Researcher: How can an antibody grip a surface where greasy side chains lie among charged ones, spread over helices and loops? That is the problem at this site on methylated-DNA--[protein]-cysteine S-methyltransferase from the Parcubacteria group.

The target sequence is: MTKFEQKVLNLVKEIPRGKVSTYQILALKLGDKKLARAVGNALGKNKELIKIPCHRIIKSNSEIGHYQQGLAKKVKLLQNEGIRIERGKLANLAEYLFTFK

The starting antibody Fv is: VH: EVQLQESGPSLVKPSQTLSLTCSVTGDSSDFDLWSWIRKFPGNKLEYMGYIVFEVIKSYHPSLKSRISITRDTSKNQYYLQLNSVTTEDTATYYCARKGLDYWGQGTSVTVSS VL: DIVLTQSPATLSVTPGDSVSLSCRASQSIRRRLHWYQQKSHESPRLLIKYSSTLESGIPSRFSGSGSGTDFTLSINSVETEDFGMYFCQQSYSETVTFGGGTKLEIK

Here is the predicted structure of the unmutated complex.
């Protein structure tokens, strides 16, 4: 796992239950918003699902996005955290969006 | 702490474009989401939309054809542009951060001939 | 759009009175209801978030309650600095809306 990929997973750990972020926000926090694809690839290498909550990373257009254990599992994990999802999108992205410190 | 300051013209003619600036001072590292809200005469508040960094934008459906919210991180500023204004756009305009827990002072804009 | 109806439109009271302000939503918004105060020539100030959580720095005489469609902001023993406008706001929908406000005025 590269240093970049480790940094991605470390940012994901900061996101608490009931909150989300996006691939582009993580990429921007790591220096360049154009790295969103590389962020997604790093999340695909996560070997500690749940402990490192990659299910809390969604697309900037509020669509849920890919998950290693499938979309249905990602949706269920988010819903169990109180995140409302309607027609494959978060019902109110701004309400659930986490602000990194 | 963080302070928000709106600036721009106080008078705009109908059919013109209203352009406002929100300047952020203080700790900008934690302030990722900017909102625009307006208060009409008669105390009616309307949420206009938001921007997160420069990558996520959301606009009130009634405004989406005329509104643009943008950000310049190098100047620690974000901008509201509202096209084709009418007298019904006369209001006090506020910027606010996520959760609407910090609001700017507001800037009064009159749209009149 | 989710309509928030505040009542009464105006509430005239003497300092020391205890009051309740109502906000009713056109559909259930669970607990996604927030309360703001706006005094003359000032910006709105967040008082209560998520129906009942007091914002840091807000006096304990303010409290909120409700879930679903009916929400209440209570002020125990109104002080002179409390006069002004009060707005409710919902964050249940992507299209955020505000109530029409209640004016709290002296006598």
């Amino acid at each position: 796992m590269t240093k970049f990929e480790q940094k991605v997973l470390n940012l994901v750990k900061e996101i608490p239950r009931g909150k989300v972020s996006t691939y582009q926000i993580l990429a921007l926090k790591l220096g360049d918003k154009k790295l969103a694809r590389a962020v997604g690839n790093a999340l695909g290498k996560n070997k500690e699902l749940i402990k490192i909550p990659c299910h809390r990373i969604i697309k900037s257009n509020s669509e849920i996005g890919h998950y290693q254990q499938g979309l249905a599992k990602k949706v269920k994990l988010l819903q169990n955290e109180g995140i409302r999802i309607e027609r494959g999108k978060l019902a109110n992205l701004a309400e659930y969006l986490f602000t990194f410190k | 702490e963080v302070q928000l300051q709106e600036s721009g013209p106080s008078l705009v003619k109908p059919s013109q474009t209203l352009s406002l600036t929100c300047s952020v001072t203080g700790d900008s590292s934690d302030f990722d989401l900017w909102s625009w809200i307006r208060k009409f005469p008669g105390n009616k508040l309307e949420y206009m939309g938001y921007i997160v960094f420069e990558v996520i934008k959301s606009y009130h459906p009634s405004l989406k054809s005329r509104i643009s919210i943008t950000r310049d991180t190098s100047k620690n500023q974000y901008y509201l542009q509202l096209n084709s204004v009418t007298t019904e756009d006369t209001a006090t305009y506020y910027c606010a951060r996520k959760g609407l827990d910090y609001w700017g002072q507001g800037t009064s804009v009159t749209v009149s001939s | 759009d989710i309509v928030l109806t505040q009542s009464p439109a105006t509430l005239s009271v003497t300092p020391g009175d205890s009051v309740s302000l109502s906000c009713r939503a056109s559909q259930s918004i669970r607990r996604r209801l927030h309360w703001y105060q706006q005094k003359s020539h000032e910006s709105p100030r967040l008082l209560i978030k998520y129906s009942s959580t007091l914002e840091s720095g807000i006096p304990s005489r303010f409290s909120g309650s409700g879930s679903g469609t009916d929400f209440t902001l209570s002020i125990n023993s109104v002080e002179t600095e409390d006069f002004g406008m009060y707005f409710c706001q919902q964050s249940y929908s992507e299209t955020v809306t505000f109530g029409g406000g209640t004016k709290l005025e002296i006598k």

Modeller: None of these binders has been made or assayed, so structures and binding effects alike are predictions. H: and L: mark the antibody's heavy and light chains, and unprefixed residues are the target's. Numbering runs sequentially along each chain.

Researcher: True or false: L:Ser93Asn strengthens binding.

Modeller: False; predicted binding is essentially unchanged. Both residues hydrogen-bond to Asn92 through their backbone, which probably makes the swap immaterial. The starting Fv remains our working design.

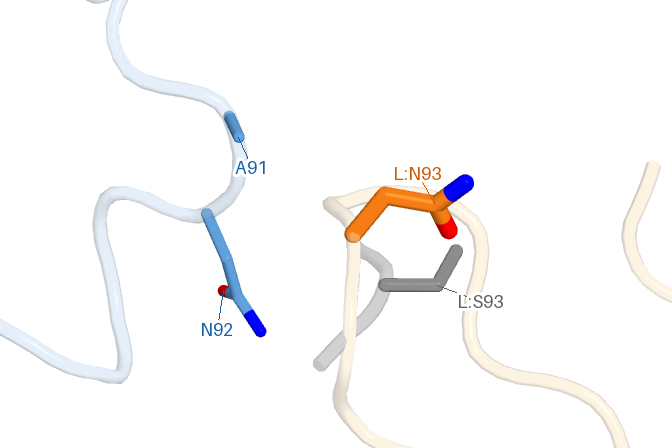
L:Ser93Asn near Ala91 and Asn92, with the old side chain gray, the new one orange and target residues blue. Throughout, dashed lines are the polar contacts of just the one model drawn; a bond that most other predictions lack is treated as absent in the text.

Researcher: Classify L:Tyr50Leu with L:Ser93His as affinity-enhancing, affinity-reducing or neutral.

Modeller: Neutral, as modelled. L:Tyr50 only grazes Glu95 here, so leucine forfeits little. L:His93 loses the Asn92 bond and H:Lys98 its Thr99 bond, but a new backbone bond between L:Glu94 and Ala91 may compensate.

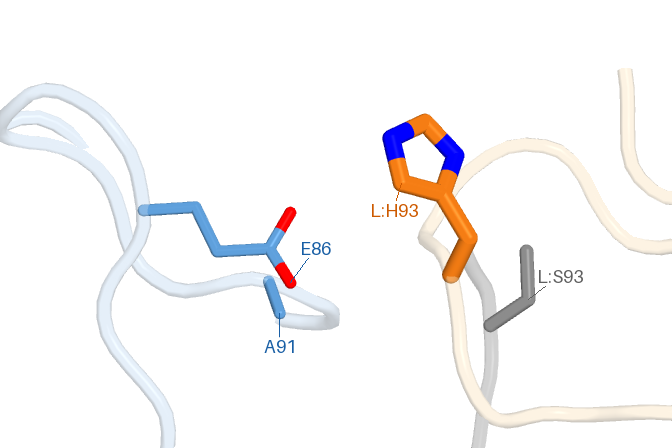
L:Ser93His beside Glu86 and Ala91.

Researcher: Does H:Asp32Glu do anything to binding at all?

Modeller: Yes, it strengthens predicted binding and enters the working design. Aspartate hardly reaches Thr99, whereas glutamate, a methylene longer, rests against it. H:Ser29 also gains a hydrogen bond to the Phe100 backbone. Together these apparently outweigh losing the bond from H:Lys98 to Thr99.

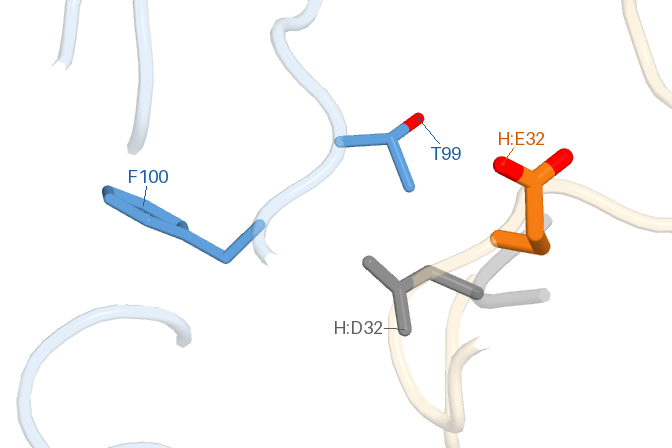
H:Asp32Glu with Thr99 and Phe100.

Researcher: Would H:Phe31Ala tighten or loosen the grip?

Modeller: Loosen it, the prediction says. The ring lies against Ile25, Leu28 and Lys29, while alanine merely brushes Thr99, probably leaving that helical patch poorly covered. The salt bridge from H:Glu54 to Lys33 goes too.

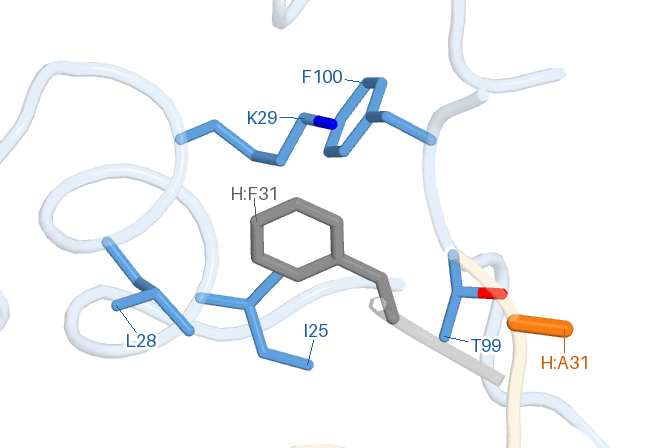
H:Phe31Ala with Ile25, Leu28, Lys29 and Thr99.

Researcher: Would adopting H:Phe53Tyr with H:Ile56Val improve our binder?

Modeller: No, it is computed to be a lateral change. Tyrosine keeps Leu28, adds Ile25 and Thr99, and hydrogen-bonds to the Phe100 backbone, while valine trades Leu93 for Thr22. However, H:Phe31 leaves Ile25 and Leu28, so gains and losses may cancel.

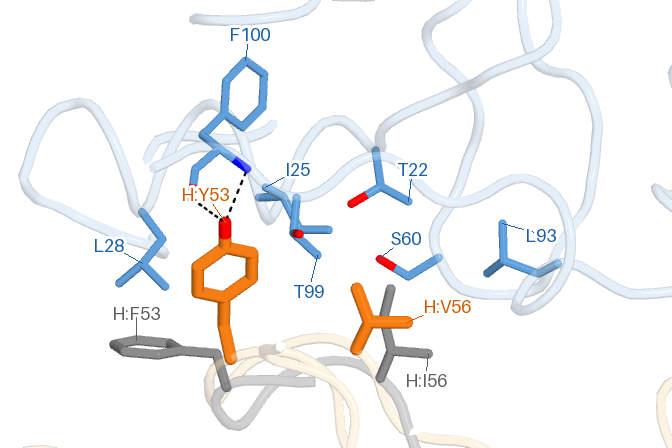
H:Phe53Tyr and H:Ile56Val among Thr22, Ile25, Leu28, Leu93 and Phe100.

Researcher: Does H:Val55Glu with L:Tyr92Glu give better affinity than the working design has?

Modeller: Yes, better predicted affinity, and both carry forward. H:Glu55 gives up valine's Leu28 contact but forms a salt bridge with Lys33. L:Glu92 stays against Arg84, replacing a backbone hydrogen bond with a salt bridge, and L:Arg30 gains bonds to Gly82 and Tyr96. Charge pairing plausibly helps, though neither mutation can be credited alone.

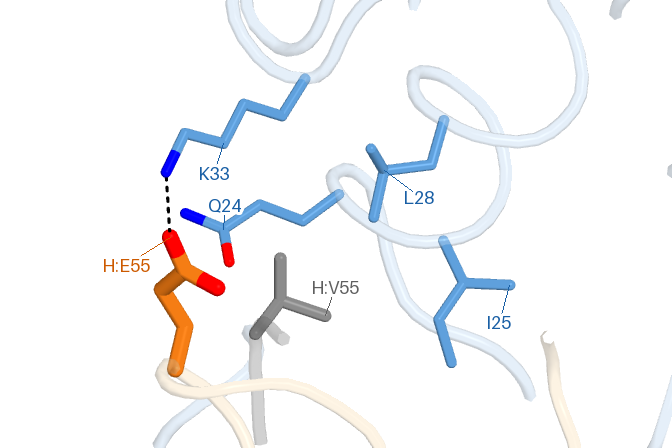
H:Val55Glu near Gln24, Leu28 and Lys33.

Researcher: True or false: H:Ser29Tyr with H:Ile56His strengthens binding.

Modeller: False; modelled binding gets weaker. Tyrosine retains the Phe100 bond and adds contacts with Thr99 and Lys101, but histidine keeps only Ser60, abandoning Ile25. Losing that hydrophobic contact may be the cost, although the two effects cannot be separated.

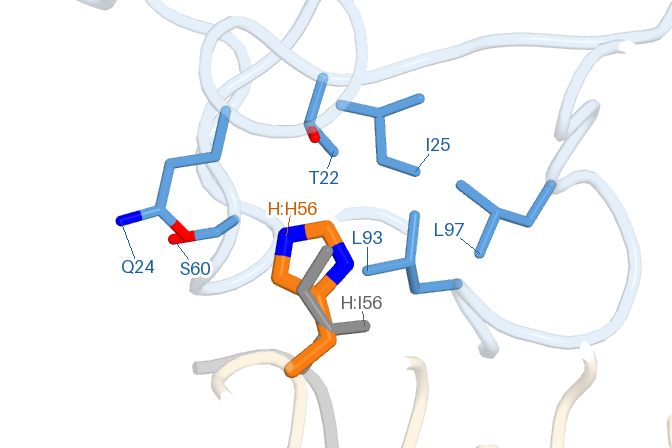
H:Ile56His with Thr22, Ile25 and Ser60.

Researcher: How would you classify the effect of H:Tyr50Trp with L:Ser93Phe on affinity?

Modeller: Enhancing, by prediction, so both join the working design. Tyrosine meets only Ala94, whereas the larger indole spans Leu93, Ala94 and Leu97. L:Phe93 exchanges the backbone bond to Asn92 for contact with Arg84. Either ring, or both, could help by burying more surface.

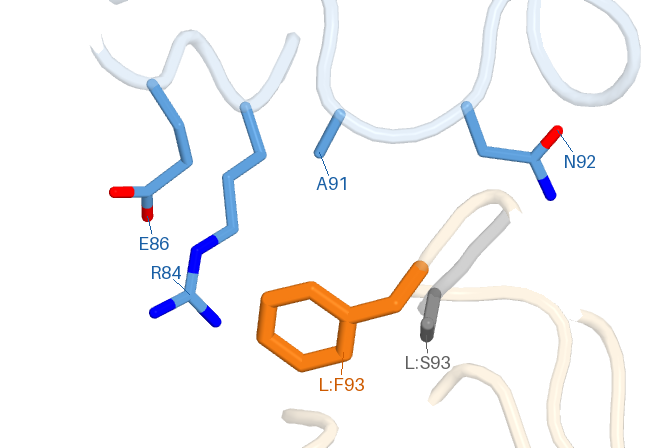
L:Ser93Phe near Arg84 and Asn92.

Researcher: Does L:Glu92Met with L:Phe93Val affect binding at all?

Modeller: Yes, it is expected to weaken it. Methionine still touches Arg84 but cannot form the salt bridge, and valine leaves Arg84 while restoring the backbone bond to Asn92. L:Arg30 also loses its hydrogen bonds. The network around Arg84 seems worth more than the recovered bond.

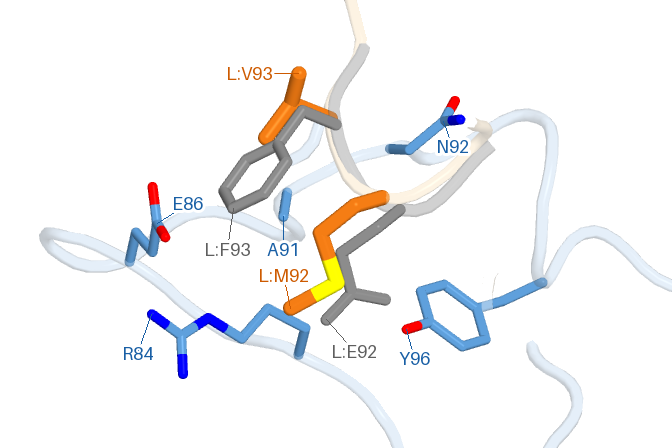
L:Glu92Met and L:Phe93Val with Arg84, Asn92 and Tyr96.

Researcher: Would H:Ser29Thr with L:Arg30Ser tighten or loosen the hold?

Modeller: Likely neither, going by the prediction. The old residues' bonds to Phe100, Gly82 and Tyr96 disappear. Removing a positive charge beside Arg84 may offset that, as may a new salt bridge from H:Asp27 to Lys101.

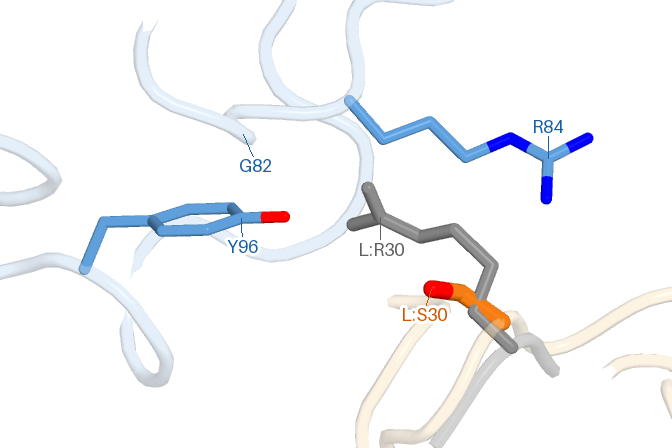
L:Arg30Ser with Gly82, Arg84 and Tyr96.

Researcher: Would swapping the working design for one with H:Val52Met and L:Glu94Ser be an improvement?

Modeller: No, a sideways step in predicted binding. Valine skims Leu97, while methionine settles against Ile25 without evident benefit. Serine preserves glutamate's backbone bond with Ala91 and its Asn92 contact, suggesting that the charge is dispensable.

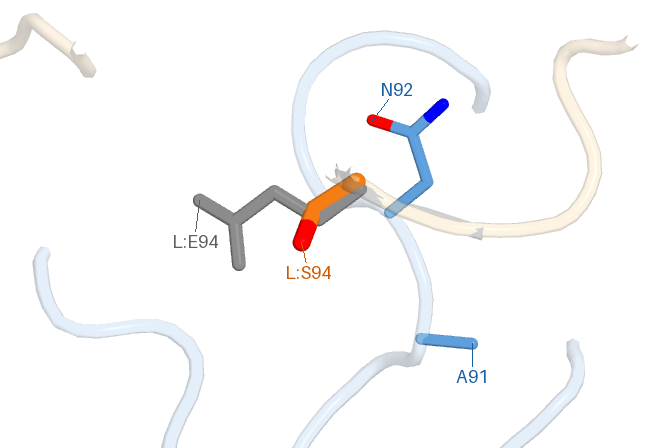
L:Glu94Ser beside Ala91 and Asn92.

Researcher: Does L:Ser91Ile give this binder better affinity?

Modeller: No, poorer computed affinity. The backbone bond to Asn92 survives, but a hydrocarbon replaces the hydroxyl that bonds to Glu95, probably a poor exchange beside a carboxylate. L:Arg32 also stops nestling against Glu95, and H:Ser29 and H:Phe31 lose Phe100.

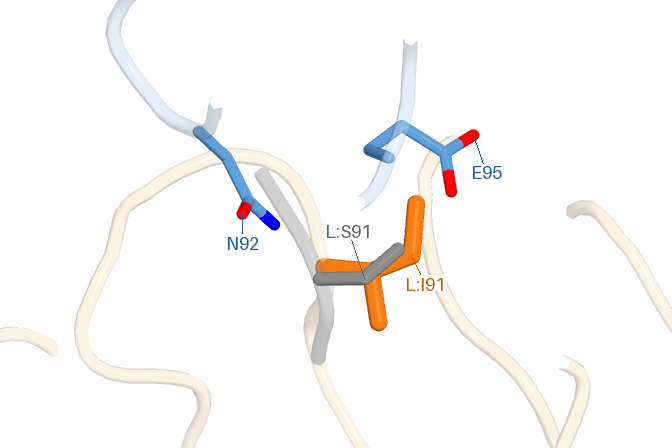
L:Ser91Ile with Asn92 and Glu95.

Researcher: True or false: H:Glu32Gln strengthens binding.

Modeller: False; predicted binding stays about level. Glutamine keeps the Thr99 contact and adds a hydrogen bond to it. Considered alongside aspartate, this suggests that reach matters more than charge here. H:Glu32 stays.

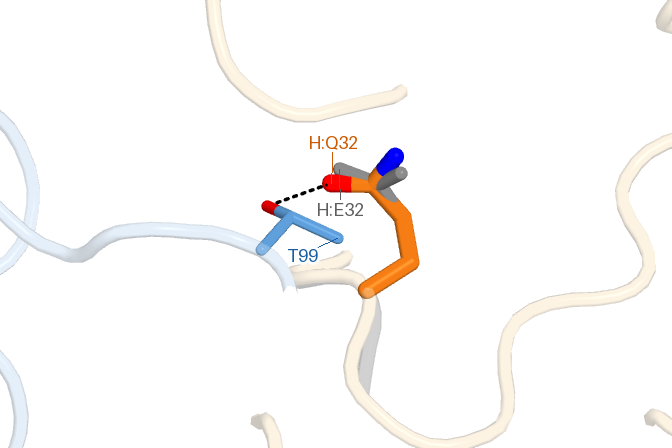
H:Glu32Gln beside Thr99.

Researcher: Is L:Arg30Met with L:Tyr50Ala affinity-enhancing, affinity-reducing or neutral?

Modeller: Affinity-reducing, as modelled. Methionine loses the Gly82 and Tyr96 bonds. L:Tyr50 by now lies against Glu95 and hydrogen-bonds to it, and alanine does neither. That closer engagement may explain why replacing it is tolerated in the earlier design, but either mutation could contribute here.

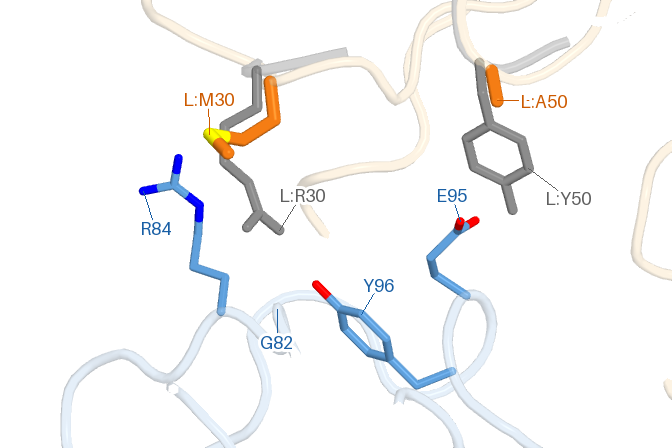
L:Arg30Met and L:Tyr50Ala with Gly82, Arg84, Glu95 and Tyr96.

Researcher: Does L:Ser28Asn do anything to binding?

Modeller: Not really, it is predicted to be neutral. A glancing contact with Arg84 becomes a hydrogen bond from the antibody's backbone. The contacts do not explain why this brings no gain.

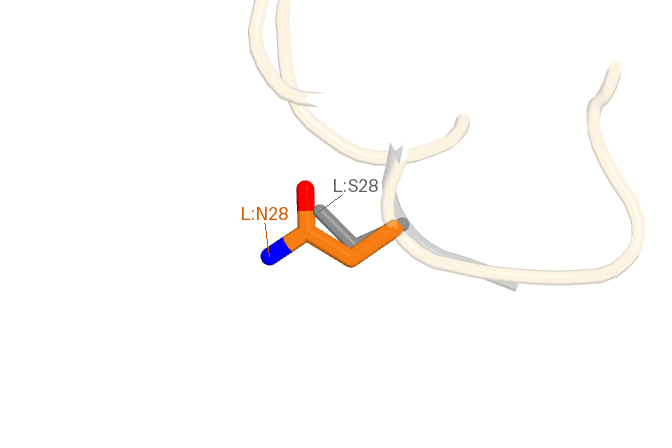
L:Ser28Asn, with no target residue near enough to be drawn.

Researcher: Would H:Lys98Met with L:Ser91Lys tighten or loosen the grip?

Modeller: Loosen it, in the model. Methionine removes a positive charge near Lys19 and touches Ala94, but sacrifices the bond to the Leu97 backbone. L:Lys91 lies against Glu95 with neither serine's hydrogen bond nor a salt bridge. Either lost bond could matter.

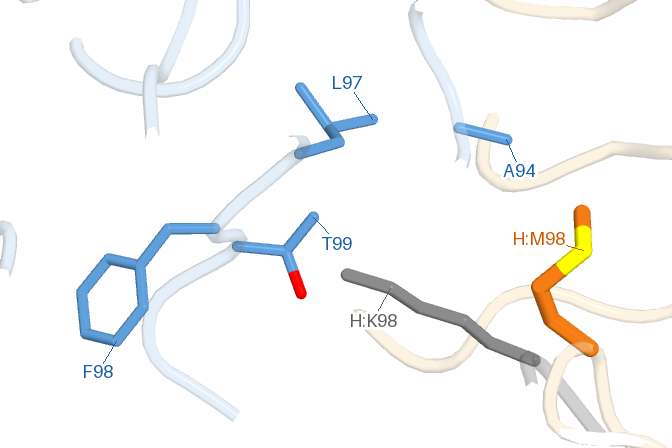
H:Lys98Met near Ala94, Leu97 and Thr99.

Researcher: Would switching to H:Glu55Tyr with L:Tyr50Lys improve our binder?

Modeller: No, a predicted setback. H:Glu55, which at this stage contacts only Gln24, gives way to a ring against Leu28 and Lys33. L:Lys50 scarcely reaches Glu95 despite its opposite charge, losing tyrosine's hydrogen bond and packing. H:Phe31 also leaves Ile25 and Leu28, so the damage may lie in either chain.

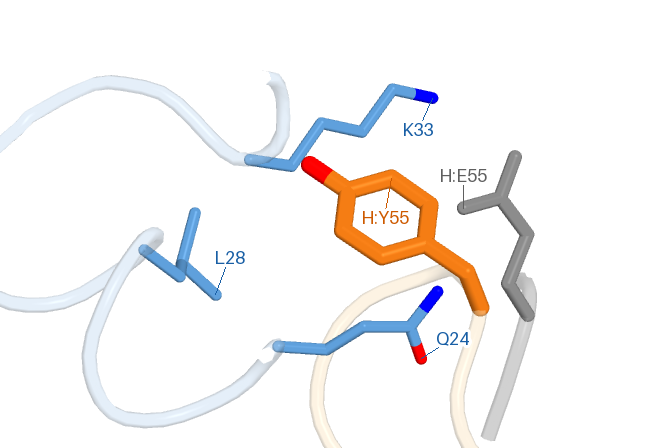
H:Glu55Tyr with Gln24, Leu28 and Lys33.

Researcher: Which design comes out best overall?

Modeller: The one carrying H:Asp32Glu, H:Tyr50Trp, H:Val55Glu, L:Tyr92Glu and L:Ser93Phe. It is predicted to bind far better than the start, with a confidently modelled interface.

Its sequence is: VH: EVQLQESGPSLVKPSQTLSLTCSVTGDSSDFELWSWIRKFPGNKLEYMGWIVFEEIKSYHPSLKSRISITRDTSKNQYYLQLNSVTTEDTATYYCARKGLDYWGQGTSVTVSS VL: DIVLTQSPATLSVTPGDSVSLSCRASQSIRRRLHWYQQKSHESPRLLIKYSSTLESGIPSRFSGSGSGTDFTLSINSVETEDFGMYFCQQSEFETVTFGGGTKLEIK

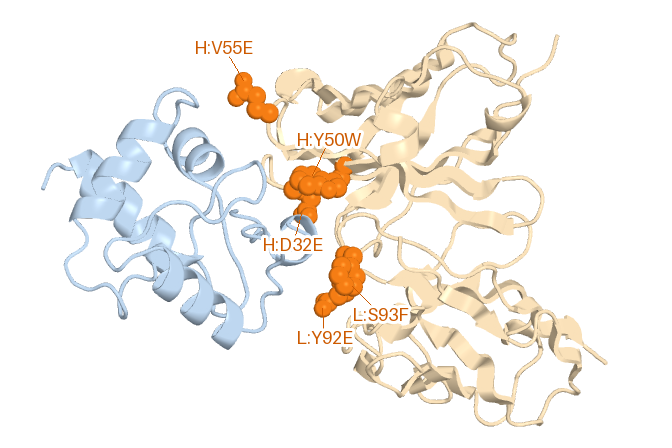
The whole final complex, with the target pale blue, the binder pale orange and side chains that differ from the start as orange spheres.

Researcher: So what does this target want from a binder?

Modeller: The predictions favor aromatic cover for its hydrophobic patches: H:Phe31 over Ile25 and Leu28, supported by H:Phe53 and aliphatic H:Ile56, and H:Trp50 across Leu93, Ala94 and Leu97. At H:32 they prefer glutamate or glutamine, long enough to reach Thr99.

Around Arg84 they favor an acid at L:92 and a ring at L:93, while Glu95 suits the hydroxyls of L:Ser91 and L:Tyr50 and the charge of L:Arg32. The case for H:Glu55 is less certain, since its salt bridge does not persist. Much of this rests on paired mutations, and the clearest single effects are at H:31, H:32 and L:91.

They argue against shrinking H:Phe31 to alanine, putting bulk at L:91 or stripping Arg84 of its partners at L:92 and L:93. An extra hydrogen bond or a nearby opposite charge is not enough to assure better predicted binding, so weigh each new contact against those it displaces.